Molecular recognition of a bacterial NIPSNAP domain-containing protein by a minibinder

The covered surface of the target, a bacterial NIPSNAP domain-containing protein, centres on a helix where tryptophans and a leucine lie among charged residues. It extends to a strand and the C-terminal tail, and the 70-residue binder meets it with two helices. All structures and binding effects described here are computed, not measured in a laboratory.

Target sequence: MGSDPLIYIVDEMVAPPGQGRAFLDLYLREYVPGARERGLELDRVLVSPPVWLDGQPNTITVSWTVRGAEQWWRQRLGASRDPEVAAWWGRADDVLISRRRTTSCEYEDVEALGDV

Starting binder: GKKNLSGAEREMNERIIAVLKVIYVAASERLWRIYLDERDPDQERKERKIERLFNLMIALRKFREELEAQ

Backbone model:
Amino acid sequence: MGSDPLIYIVDEMVAPPGQGRAFLDLYLREYVPGARERGLELDRVLVSPPVWLDGQPNTITVSWTVRGAEQWWRQRLGASRDPEVAAWWGRADDVLISRRRTTSCEYEDVEALGDV
Amino acid sequence: GKKNLSGAEREMNERIIAVLKVIYVAASERLWRIYLDERDPDQERKERKIERLFNLMIALRKFREELEAQ
Repeated sequence: MGSDPLIYIVDEMVAPPGQGRAFLDLYLREYVPGARERGLELDRVLVSPPVWLDGQPNTITVSWTVRGAEQWWRQRLGASRDPEVAAWWGRADDVLISRRRTTSCEYEDVEALGDV
Repeated sequence: GKKNLSGAEREMNERIIAVLKVIYVAASERLWRIYLDERDPDQERKERKIERLFNLMIALRKFREELEAQ
């Protein structure tokens, strides 16, 4: 239950100049509900620089959590089977300059995540 | 319902449990390596490998838990 270590899934997304806010609104509307249904918990939504830019790109960073490796793999497999997820990232990739996803845990949790 | 085990049977179960834990860790590490490997262009095959290995991990954990409950 609450004792499983957290896994962080972080999307770093570079929006085109002037499109940062619009992209974030689209992400919150079209991606977030499905991610929550798969068991991801929204952790943070960060905007860099901390002002909406008109003539330069904003970087939007969204952090999610899920508890434990088994739940992480279950939601990952669910996402890979969901054509709406692939369709979303297709639309996102048509807009974004770039994106990167990382999957991490606290350094103290590395062994615990492998040891059940 | 706990099963009544002889001393030899308990010793065997402890050895099996230790092996299952080692295999589980190895399977988990391999799963991450497959996930991170972008060289295979056949995404469907990659997803099937991930699913099969994940199912193996779950089965190993359940079997270990069953032995530990004895």

Each step mutates the reference, meaning the best binder so far, which is initially the starting design.

The first step, L31F, enlarges a leucine on the binder's first helix that rests against target Trp73. The predicted reading is a large loss in affinity, and leucine stays. No reliable bound arrangement emerges, so crowding by the ring is only a possible explanation.

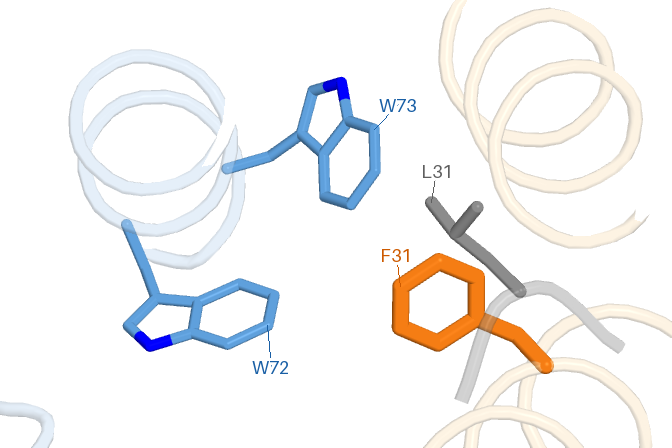
L31F beside target Trp72 and Trp73, with the old side chain gray, the new one orange and target residues blue. Only one of the repeated predictions is pictured each time, with dashes for its possible hydrogen bonds; a bond that most other predictions lack is treated as absent in the text.

L31A/E47N shrinks that leucine and replaces a second-helix glutamate that pairs with target Arg76 and hydrogen-bonds to Ser80. Against the reference, the predicted advantage goes to the variant, which becomes the new reference. Ala31 still touches target Trp73, while Asn47 keeps the Ser80 bond and trades the salt bridge for contact with Leu77. Elsewhere, binder Lys21 reaches the target's tail and binder Arg64 leaves it. Neither mutation can be credited alone.

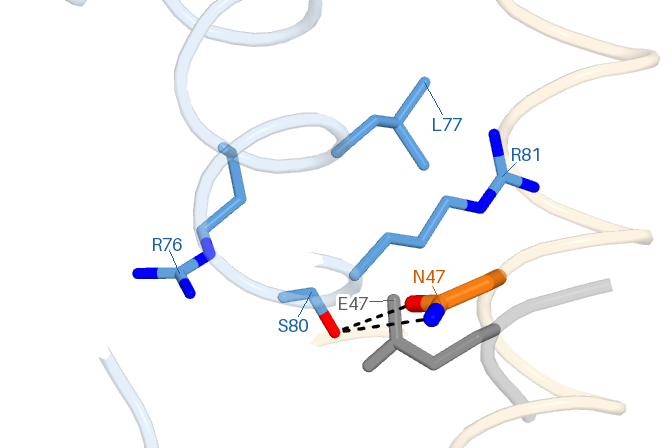
E47N beside target Arg76, Leu77, Ser80 and Arg81.

F54L removes a second-helix ring lying across target Glu70, Trp73, Arg74 and Leu77. Under this mutation, modelled affinity goes up, and it is carried forward. Leu54 keeps these partners except Leu77, and binder Glu44 gains a salt bridge to target Arg81. A smaller side chain may let the helices settle together more comfortably.

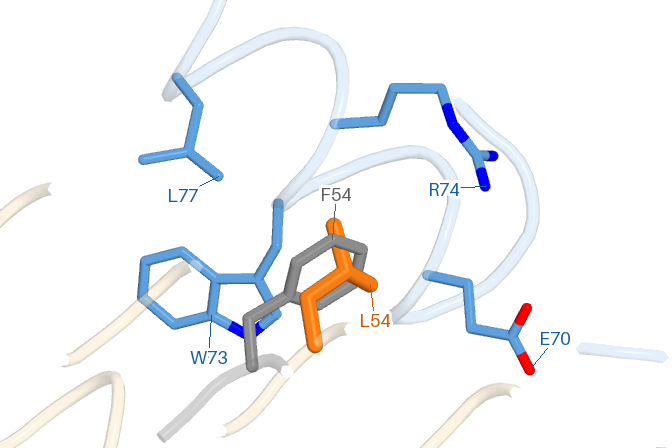
F54L among target Glu70, Trp73, Arg74 and Leu77.

R61Q neutralizes a second-helix arginine that lies against target Glu70 and pairs with its charge. The mutation is a predicted loss for binding and is set aside. Gln61 finds no lasting partner, and binder Tyr24 loses its hydrogen bond to Glu70, suggesting that the arginine also organizes neighbouring polar contacts.

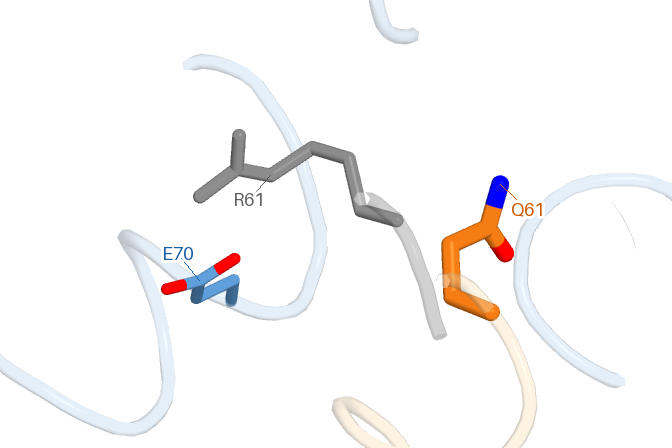
R61Q beside target Glu70.

K21R exchanges a first-helix lysine that, in the current reference, has no persistent contact with the target. It is expected to make no real difference to binding, so lysine remains. Arg21 touches target Asp115 and Val116 and forms a salt bridge with the aspartate, but these additions bring no evident benefit.

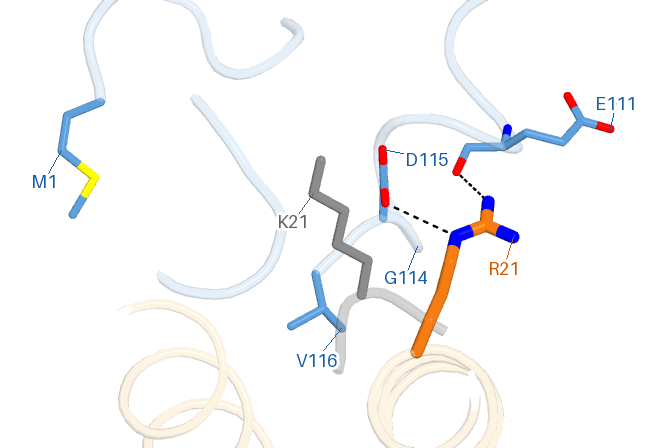
K21R near target Met1, Glu111, Gly114, Asp115 and Val116.

N47S shortens the binder asparagine that touches target Leu77 and hydrogen-bonds to Ser80. Computed affinity after this change is reduced, and the reference stands. Ser47 preserves the hydrogen bond but loses Leu77, while binder Glu44 parts from target Arg81. The hydrogen bond alone appears insufficient.

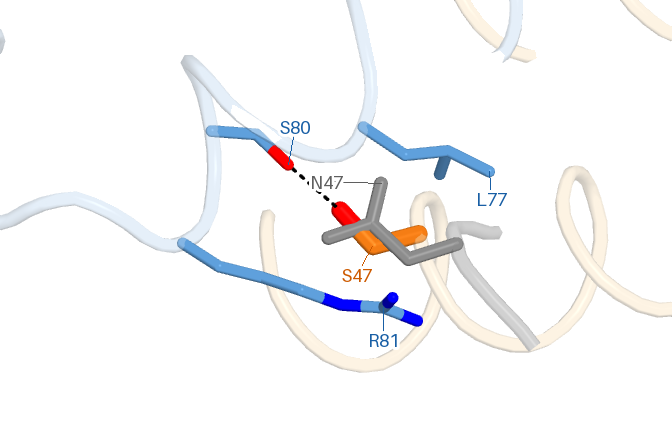
N47S beside target Leu77, Ser80 and Arg81.

A31L/I58R restores leucine where alanine meets target Trp73, and puts arginine in place of a second-helix isoleucine resting on target Glu70. The prediction reads as a large loss in affinity, and neither is kept. Leu31 touches Trp73 and Arg58 pairs with Glu70, but binder Tyr24 loses its hydrogen bond to that glutamate. Binder Leu54 also leaves Glu70, and binder Glu51 leaves target Leu77. Added bulk at either position may unsettle the fit.

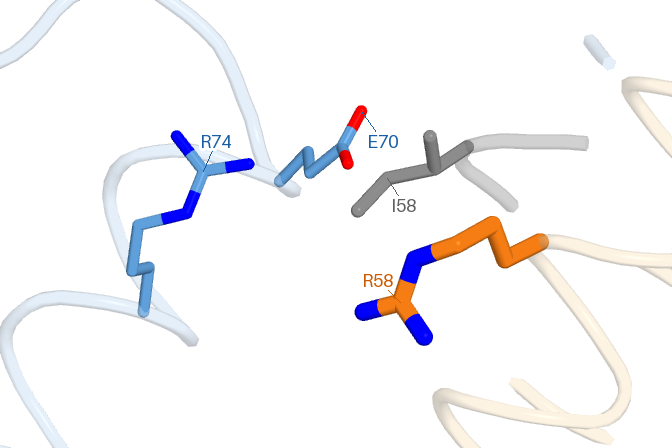
I58R beside target Glu70 and Arg74.

S28V removes a first-helix hydroxyl that hydrogen-bonds to target Trp73. In predicted binding, variant and reference are about tied, and serine is retained. Val28 leans on target Ala69 instead, so a nonpolar contact may offset the missing polar one.

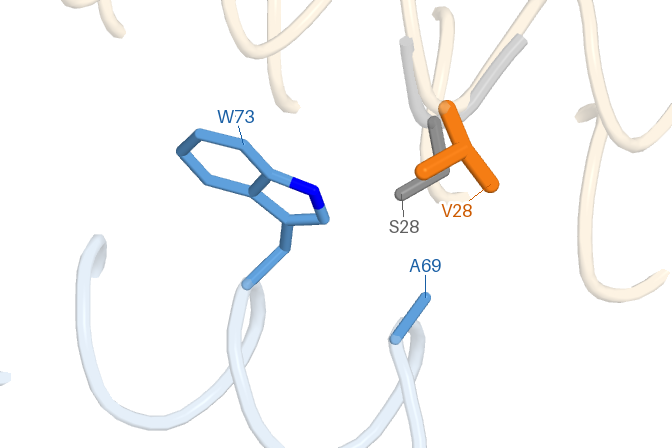
S28V near target Ala69 and Trp73.

L54N puts an amide in place of the binder leucine touching target Glu70, Trp73 and Arg74. Under this mutation, computed affinity holds roughly steady, and leucine stays. Asn54 loses Arg74 but keeps the others and hydrogen-bonds to the Glu70 backbone. A similarly sized polar group seems acceptable when it finds a partner.

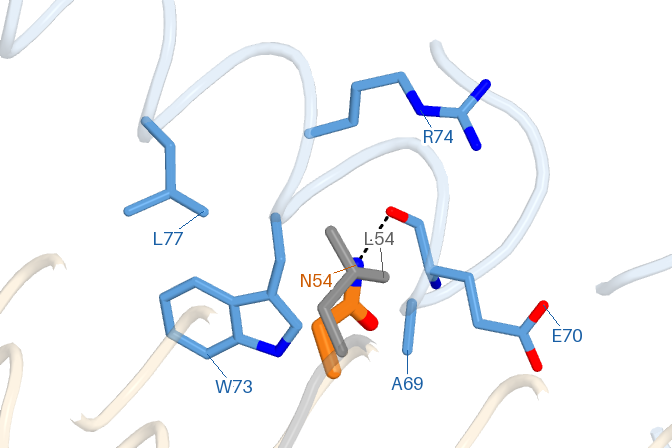
L54N among target Ala69, Glu70, Trp73, Arg74 and Leu77.

Y24I replaces the first-helix tyrosine that lies against target Glu70 and hydrogen-bonds to it. The mutation is predicted to be about neutral for binding and is not adopted. Ile24 meets target Asp115 and Val116, and binder Met57 and Arg64 also engage the tail. This may compensate for lost packing of binder Leu54 and Arg61 against Glu70, as well as for the missing hydroxyl.

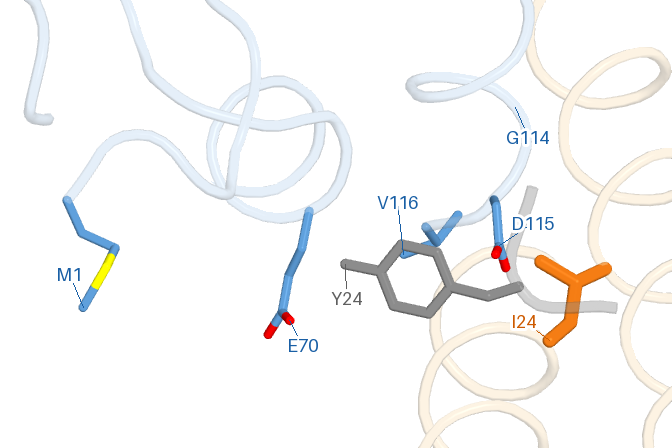
Y24I near target Met1, Glu70, Gly114, Asp115 and Val116.

N47T substitutes a beta-branched residue for the asparagine contacting target Leu77 and Ser80. It is expected to impair binding, so asparagine remains. Thr47 gives up both partners for target Arg81, which loses its salt bridge to binder Glu44. Binder Arg61 also approaches the like-charged target Arg74, possibly adding to the cost.

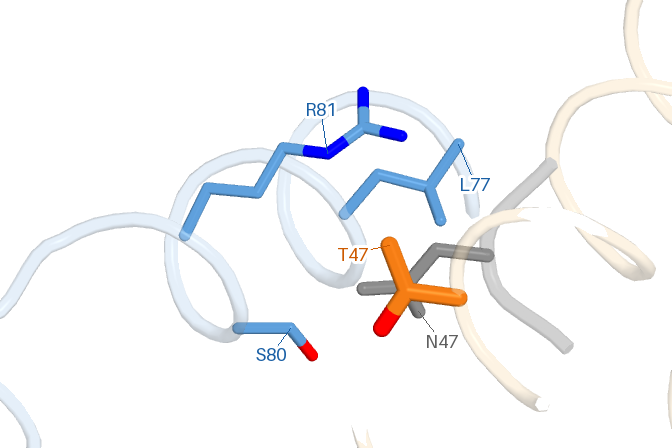
N47T beside target Leu77, Ser80 and Arg81.

I50F enlarges a second-helix isoleucine nestled against target Trp73 and Leu77. Modelled affinity afterwards is reduced, and the reference is unchanged. Phe50 touches the same residues, so the contacts do not explain the result, although a rigid ring may fit less well.

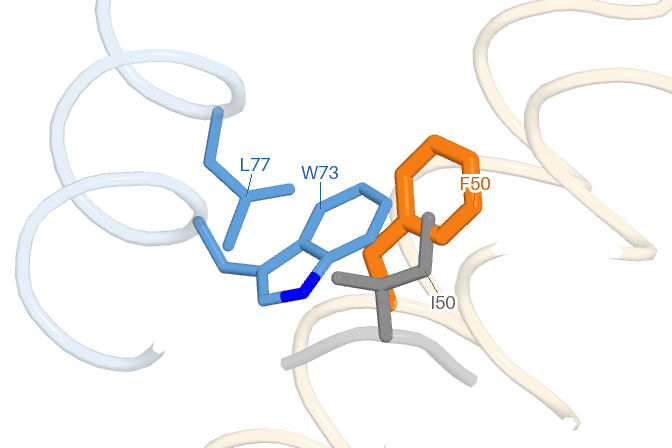
I50F beside target Trp73 and Leu77.

W32I replaces a first-helix tryptophan spanning target Trp72, Trp73 and the strand residue Thr103. The computed reading is a loss in affinity, and tryptophan is kept. Ile32 reaches only Trp73, presumably because a compact aliphatic group cannot cover the area of an indole.

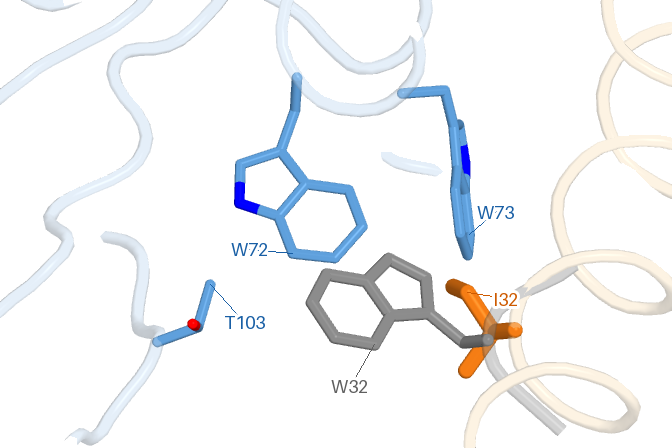
W32I near target Trp72, Trp73 and Thr103.

E44W puts tryptophan in place of the second-helix glutamate paired with target Arg81. The predicted binding advantage lies with the reference, which is retained. Trp44 makes no sustained contact, though binder Lys21 now touches target Asp115. A charge pair seems to have been exchanged for a ring with nothing to cover.

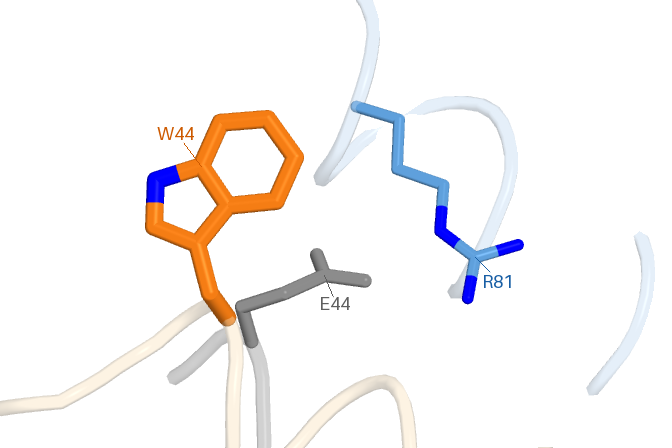
E44W beside target Arg81.

V25R introduces a long, charged side chain where a first-helix valine only grazes target Leu113. Under this mutation, predicted affinity rises sharply, and the variant becomes the reference. Arg25 forms a salt bridge with target Glu111, hydrogen-bonds to its backbone and lies against Gly114. Binder Tyr24 also gains contact with target Asp115. Reach and positive charge appear to suit this acidic segment, outweighing the loss of the bridge between binder Glu44 and target Arg81.

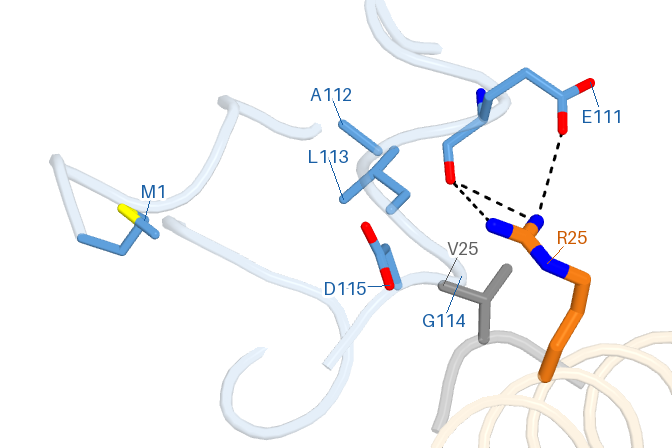
V25R near target Met1, Glu111, Ala112, Leu113, Gly114 and Asp115.

N47D places a negative charge where asparagine meets target Leu77 and Ser80. The mutation is essentially neutral for modelled binding, and asparagine stays. Asp47 preserves both the packing and the hydrogen bond, while binder Arg61 moves near target Arg74. Shape seems to matter more than charge at position 47.

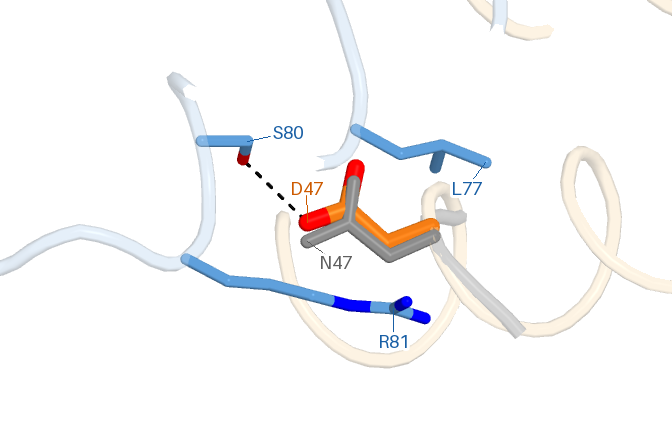
N47D beside target Leu77, Ser80 and Arg81.

N47Q/E51F lengthens that same asparagine and replaces a second-helix glutamate that touches target Leu77 and pairs with Arg81. Together they are expected to impair binding, and neither is carried forward. Gln47 touches target Leu77 and Ser80 without the hydrogen bond, and Phe51 keeps Leu77 without the salt bridge. Either missing polar interaction could be responsible.

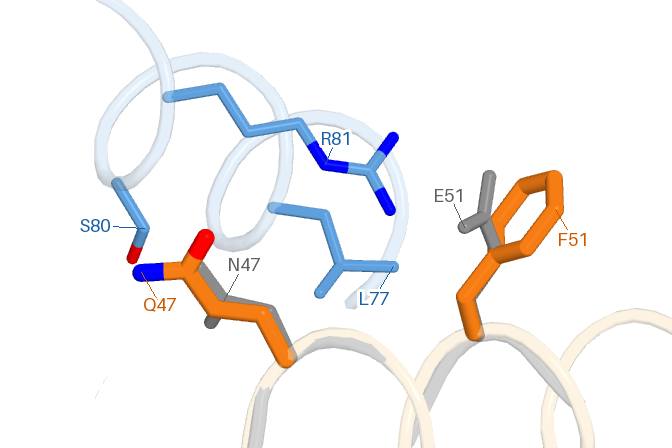
N47Q/E51F beside target Leu77, Ser80 and Arg81.

W32F offers a smaller aromatic ring where the binder's tryptophan covers target Trp72, Trp73 and Thr103. Predicted affinity after this step is reduced, and tryptophan remains. Phe32 holds both target tryptophans but misses Thr103. Binder Leu54 also loses target Arg74, although binder Glu44 regains Arg81. Both replacements at position 32 lose Thr103, suggesting that the indole's reach matters.

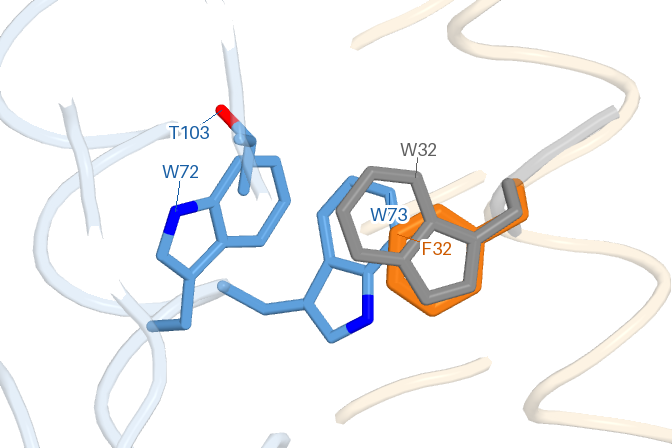
W32F near target Trp72, Trp73 and Thr103.

The best design of the series carries V25R/L31A/E47N/F54L. It is predicted to bind far better than the start, with a confidently modelled interface.

Final binder: GKKNLSGAEREMNERIIAVLKVIYRAASERAWRIYLDERDPDQERKNRKIERLLNLMIALRKFREELEAQ

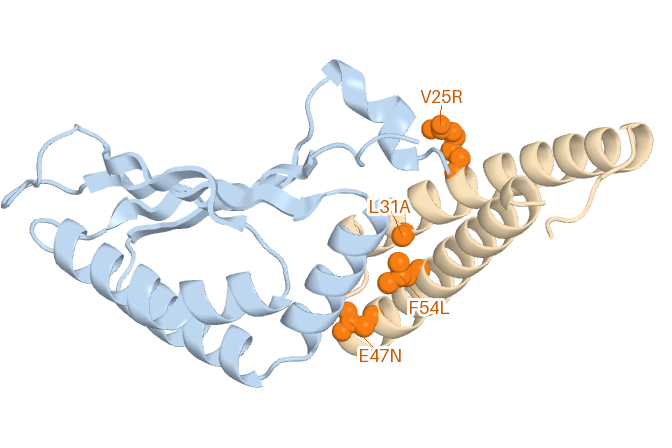
The whole final complex, with the target pale blue, the binder pale orange and side chains that differ from the start as orange spheres.

The predictions favor a closely fitted nonpolar core around target Trp72, Trp73 and Leu77. The binder supplies it through Trp32, which also reaches target Thr103, the unvaried Tyr35, and modest side chains: alanine at 31, isoleucine at 50, and leucine or asparagine at 54. Phenylalanine is disfavored at 31, 32, 50 and 54.

Around that core, they favor binder Arg25 reaching target Glu111, binder Arg61 paired with target Glu70, and asparagine or aspartate at 47 to meet both target Leu77 and Ser80. Binder Glu44 is preferred to tryptophan, while support for Ala31, Glu51 and Ile58 comes from paired mutations. Binder positions 21, 24 and 28 tolerate the alternatives tried. The changes to avoid are those that add bulk to the core, shorten the reach of Trp32 or give up established polar contacts without compensation, since a new salt bridge does not by itself ensure better predicted binding.